Interviewer: How does a binder cover a site that mixes greasy side chains with exposed backbone, which needs hydrogen bonds, and a charged rim? That is the problem this MBL fold metallo-hydrolase from Campylobacter poses for a 94-residue minibinder.

The target sequence is MTHIILTHAHPDHIGALMSEENLFPKAQILIDKKEYDFWIKSDRQEIKNTLLKLKNIEFINHSKDLIFQNSGIKAIPAYGHTPGQNAIIIDDKIVFWGDLLHLYDIQIPKPKIAIKFDIDQNEAIQTREKLLKEFKERKLKVIGTHVPFIEPKFLD

The starting binder is QILIGLPLKIEKDKDGNTTIKMSIIIYDDGVILLLELQYDPKTKESSVTVGILKRDPETKDYEYSKIEIPLNEKQKKIIEKFAKSLKDVFKFIQ

Designer: The binder pairs its first strand with the target's backbone, then lays a loop, a sheet and a helix over the neighboring surface. Every structure and outcome here is computed, and none is measured.

Interviewer: What does the binder mutation Y62W do? This sixth-strand tyrosine hydrogen-bonds to target D91 and touches K93 and I94.

Designer: It is predicted to be neutral, so the starting design remains our baseline, the best so far. Tryptophan keeps those contacts and adds target I90. Either ring seems able to supply both a broad surface and a hydrogen bond.

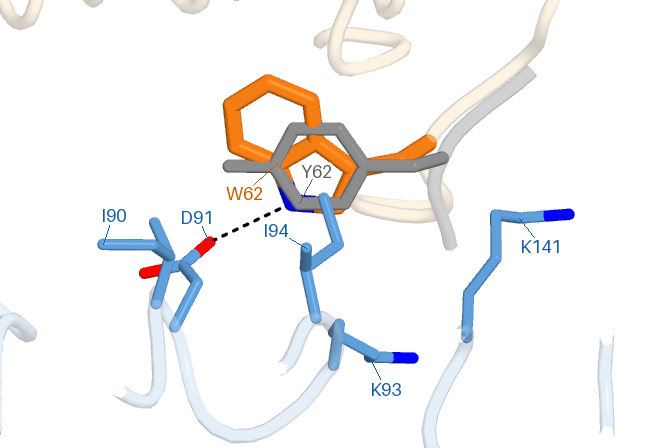
Binder Y62W beside target D91, K93 and I94, with the old side chain gray, the new one orange and target residues blue. The close-ups each come from a single predicted structure, whose polar contacts are dashed; the description keeps to bonds found in a majority of the models.

Interviewer: And Q1M? The glutamine begins the first strand, pairing with the backbone of target M1 and H3 and touching T2.

Designer: Computed binding goes up, and this mutant becomes the baseline. Methionine has the same partners, so the local contacts don't explain the gain. Elsewhere, binder L53 now reaches target K141.

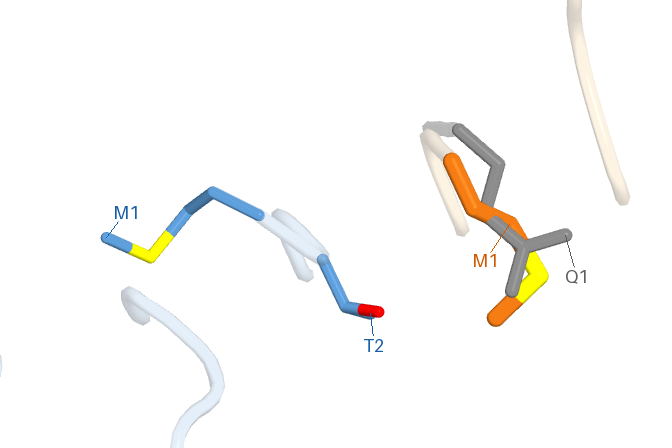
Binder Q1M with target M1 and T2.

Interviewer: What about L6W+G51L? Loop residue L6 nestles among target I4, A16, L17 and F24, with a backbone bond to H13. G51, in the fifth strand, grazes target I150.

Designer: The pair is predicted to impair binding severely. Tryptophan retains only target A16 and F24, while the new leucine meets target I150 and E151. The bulky ring may fit poorly, but either mutation could be responsible.

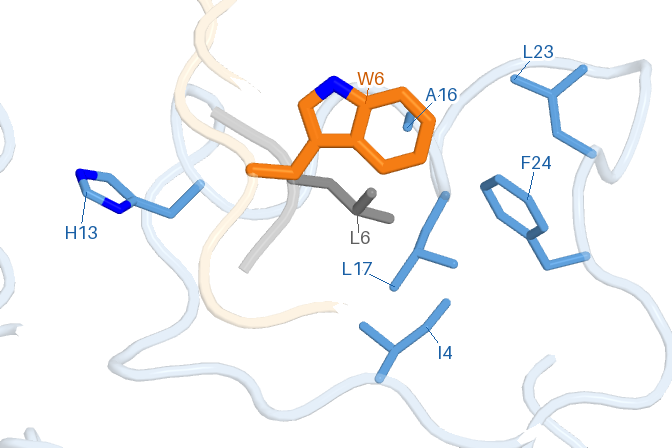
Binder L6W among target I4, A16, L17 and F24.

Interviewer: How does L34W fare? This fourth-strand leucine rests against target I143, F149 and P152.

Designer: Computed binding hardly changes, and the baseline stands. Tryptophan keeps target I143 and trades the others for I150. The extra bulk apparently rearranges contacts without a net benefit.

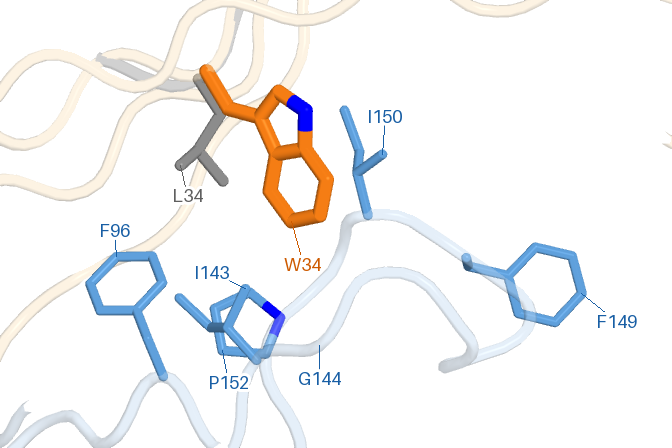
Binder L34W near target I143, F149, I150 and P152.

Interviewer: And L3K? In the first strand, L3 pairs with target H3 and I5, while its side chain touches target T2, I4 and F24.

Designer: It is predicted to be deleterious. Lysine keeps those partners, but binder L6 loses target I4 and L17. A charge probably suits this hydrophobic cluster poorly, even with the strand still paired.

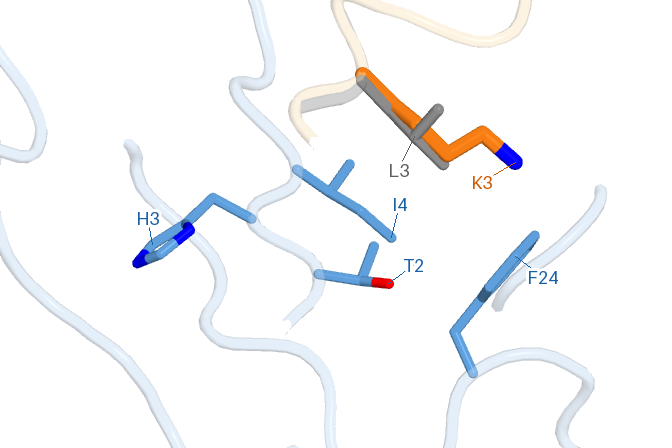
Binder L3K against target T2, I4 and F24.

Interviewer: What happens with Y64F+F92R? Y64, in the sixth strand, hydrogen-bonds to the backbone of target I150 and touches P152. Helix residue F92 lies against target P11, M18 and E46.

Designer: Computed binding goes down. F64 touches target I150 and E151 but lacks the bonding hydroxyl, and R92 finds no stable partner. Both losses could matter, and this mutant cannot separate them.

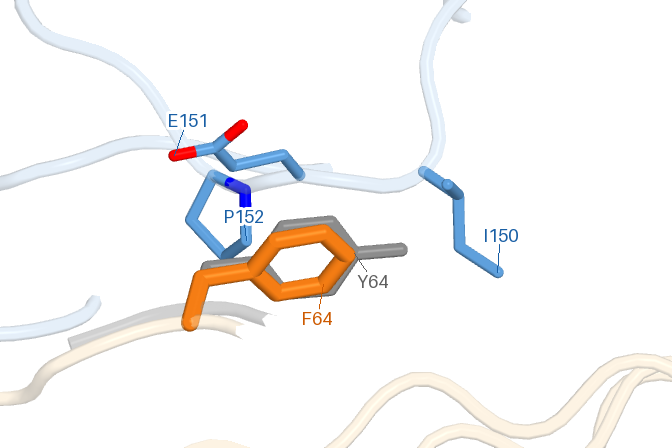
Binder Y64F beside target I150, E151 and P152.

Interviewer: What of Y27R, where the third-strand tyrosine covers target I73 and I90?

Designer: It is predicted to be neutral and is not kept. Arginine touches target F68, hydrogen-bonds to the backbone of S71 and forms a salt bridge with D91. These interactions may offset the lost hydrophobic contact.

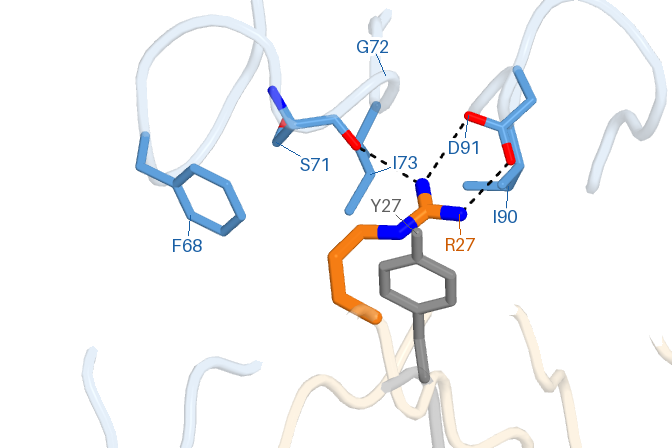
Binder Y27R near target F68, S71, I73 and D91, with the old binder laid onto the new pose.

Interviewer: And P7L+L8V? The loop proline touches target T145, and L8, in the second strand, makes a backbone bond to target D12.

Designer: Together they are predicted to impair binding. Both contacts survive and L7 adds target H13, so the cause is unclear. Proline restricts the backbone and may help shape this loop, but the valine could also be to blame.

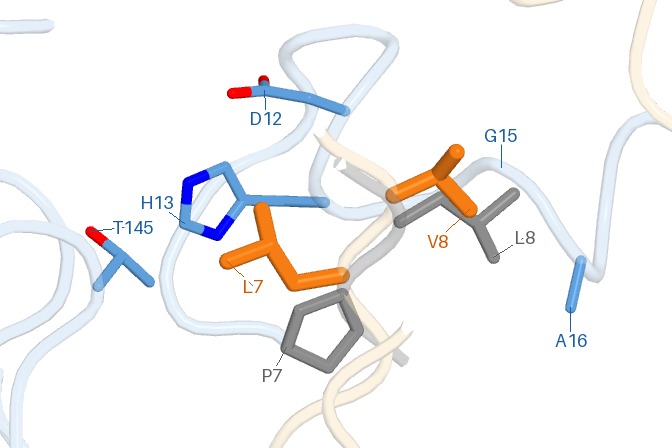
Binder P7L+L8V with target D12, H13 and T145.

Interviewer: How about L34I+V89I? L34 touches target I143, F149 and P152, and helix residue V89 touches target M18 and S19.

Designer: This is predicted to improve binding, so both join Q1M in the baseline. I34 meets target I150, and I89 sits against target G15 and M18. Binder L6 gains a backbone bond to target G15, while binder P7 moves from target T145 to F149 and I150. The loop may be better seated, though neither mutation can take the credit alone.

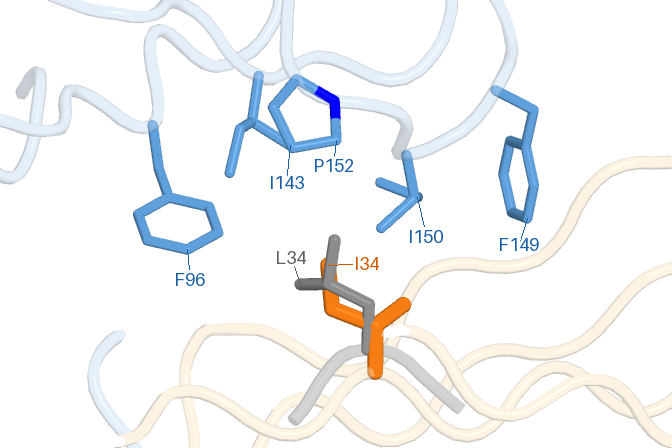
Binder L34I near target I143, F149, I150 and P152.

Interviewer: What does L6Q+E36N do? L6 now contacts target I4, I14, L17 and F24, with backbone bonds to H13 and G15. E36, in the fourth strand, only brushes target F149.

Designer: Computed binding goes down. Q6 touches target I14 and A16 and bonds to the latter's backbone, while N36 bonds to the backbone of target I150. These hydrogen bonds may not repay the loss of leucine's hydrophobic contacts, although E36N could contribute to the decline.

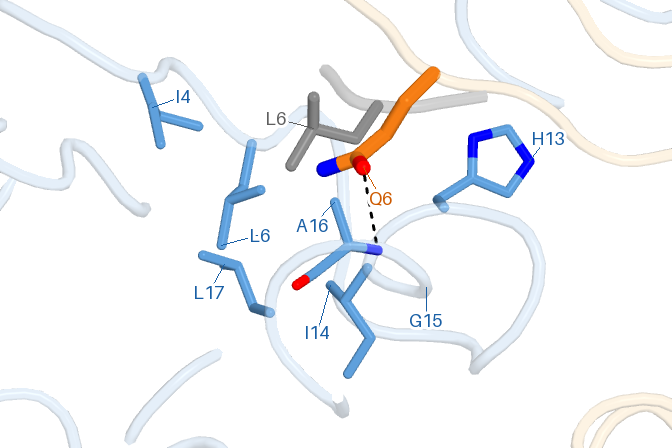
Binder L6Q among target I4, I14, A16 and L17.

Interviewer: And I89M, at the helix position that meets target G15 and M18?

Designer: It is predicted to be strongly deleterious. Methionine merely skims target G15, M18 and S19, and binder L6 loses its backbone bond to target G15. A compact, beta-branched side chain such as isoleucine or valine probably supports this junction better than a long, flexible one.

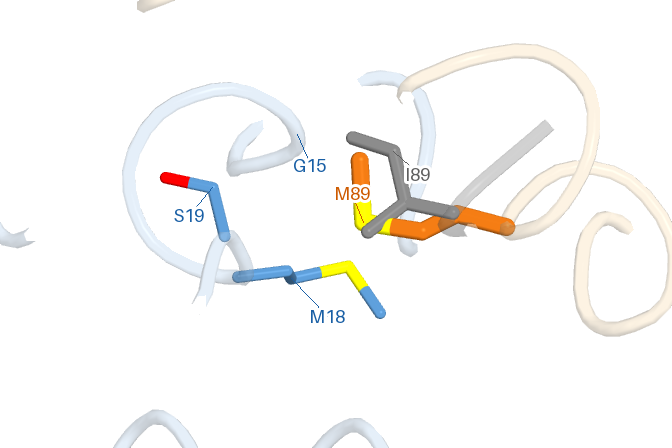
Binder I89M beside target G15, M18 and S19.

Interviewer: What about K60G? This sixth-strand lysine has only glancing contact with target K93.

Designer: Computed binding stays about level, and the baseline is unchanged. Glycine is just as marginally involved, which suggests that this side chain contributes little to the interface.

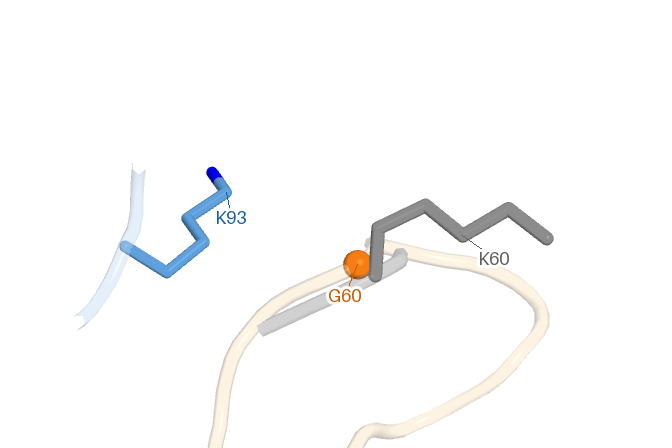
Binder K60G near target K93.

Interviewer: How does L8F fare? The leucine has its backbone bond to target D12 and leans on G15.

Designer: It is predicted to impair binding. Phenylalanine keeps those interactions and also presses against target P11 and D12. However, binder L6 loses its bond to target G15, and binder F92 loses target M18. The larger ring may gain contact at its neighbors' expense.

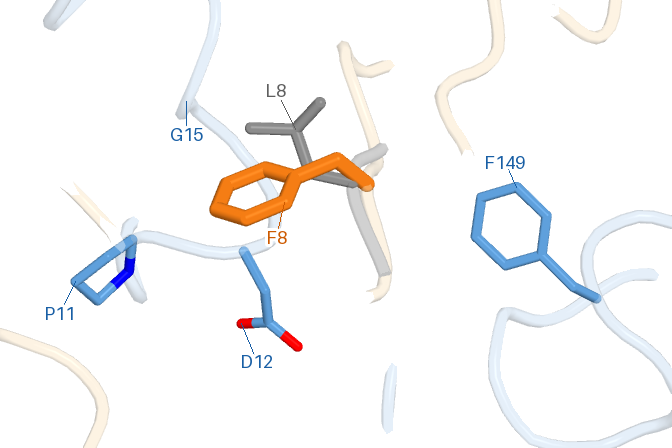
Binder L8F with target P11, D12 and G15.

Interviewer: What does Y62W do on this baseline? The tyrosine still engages target D91, K93 and I94, and has a backbone hydrogen bond to K141.

Designer: Again it is predicted to be neutral, and tyrosine stays. Tryptophan adds target I90 and keeps the bond to D91, though not the one to K141. The two aromatics look interchangeable here.

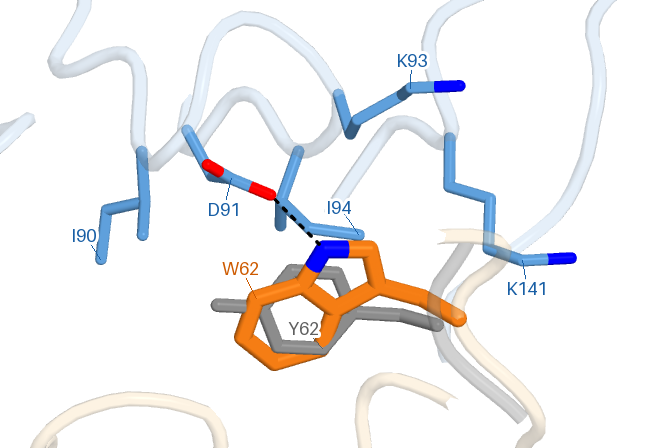
Binder Y62W beside target I90, D91, K93 and K141.

Interviewer: And L6D? That leucine sits among target I4, I14, L17 and F24, its backbone bonded to H13 and G15.

Designer: Computed binding goes down sharply. Aspartate hydrogen-bonds to target H13 and touches T145, abandoning the hydrophobic cluster and the backbone bonds. Burying a charge is costly, and this single mutation supports what the tryptophan and glutamine mutants only suggest: the pocket probably prefers a nonpolar side chain of leucine's size.

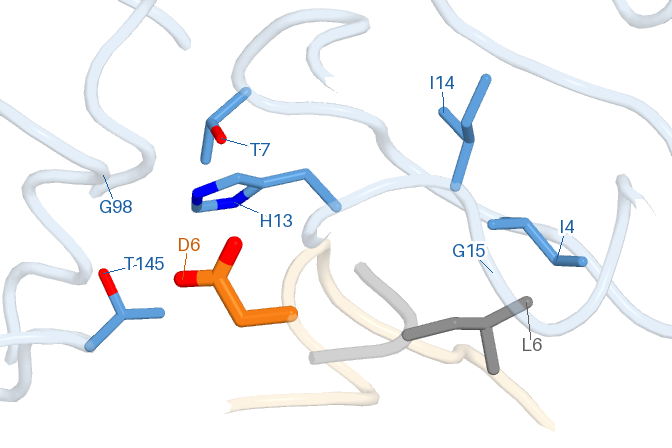
Binder L6D near target I4, H13, I14 and T145.

Interviewer: What happens with P7K+F92R? P7 rests on target F149 and I150, and F92 on target P11, M18 and E46.

Designer: The pair is predicted to be highly deleterious. K7 forms a salt bridge with target D12 and touches H13, T145 and F149, but R92 again has no lasting contact, and binder G5 loses its backbone bond to target I5. The salt bridge seemingly cannot make up for these losses, though each mutation's share is unknown.

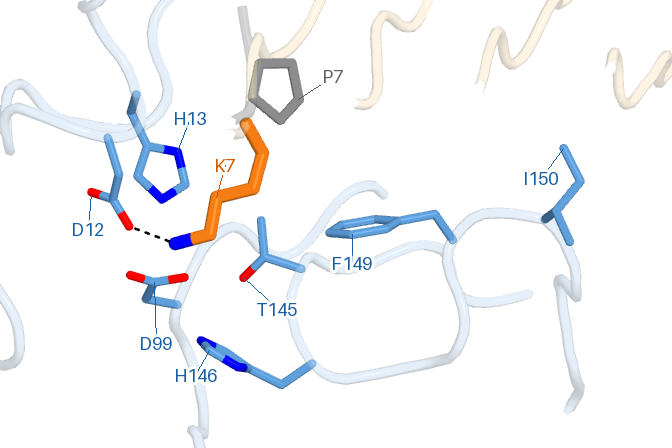
Binder P7K with target D12, H13, T145 and F149.

Interviewer: And Y64F alone? On this baseline, the tyrosine touches target P152.

Designer: It is predicted to impair binding, although phenylalanine keeps target P152 and adds I150 and E151. The hydroxyl has no bond to the target in this baseline, so the local contacts don't explain the result. The binder may shift slightly, since its P7 loses target F149 and I150.

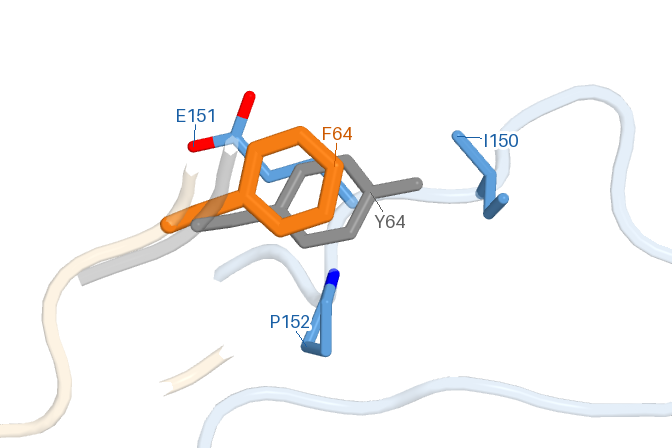
Binder Y64F against target I150, E151 and P152.

Interviewer: Which design comes out best overall?

Designer: The one carrying Q1M+L34I+V89I. It is predicted to bind far better than the start, with a confidently modelled interface.

Its sequence is MILIGLPLKIEKDKDGNTTIKMSIIIYDDGVILILELQYDPKTKESSVTVGILKRDPETKDYEYSKIEIPLNEKQKKIIEKFAKSLKDIFKFIQ

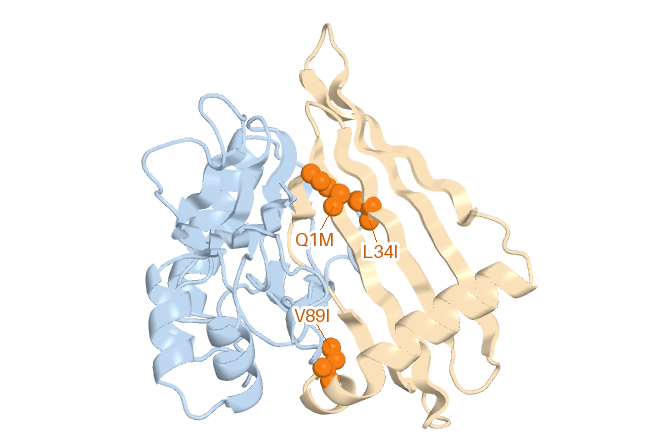
The final complex, with the target pale blue, the binder pale orange and the side chains of Q1M+L34I+V89I as orange spheres.

Interviewer: So what does this target want from a binder?

Designer: The predictions favor backbone pairing surrounded by closely fitted hydrophobic side chains. Binder M1, L3 and G5 pair with target M1, H3 and I5, while binder L6 and L8 bond to the target loop at D12, H13 and G15. Along that stretch, the favored residues are methionine at 1 and leucine at 3, 6 and 8, probably with proline at 7.

On the binder's helix, they favor beta-branched I89 against target G15 and M18, together with I34 in the sheet against target I150. Binder F92 looks worth keeping over target P11 and M18, though it is never changed alone. Tyrosine is preferred to phenylalanine at binder position 64. Other positions are more forgiving: 62 accepts tyrosine or tryptophan, 27 tyrosine or arginine, and 60 lysine or glycine.

The predictions argue against lysine at binder position 3, aspartate at 6, a bulky ring at 8 and methionine at 89. An added contact is not expected to help if it disturbs the paired strand or the loop beside it.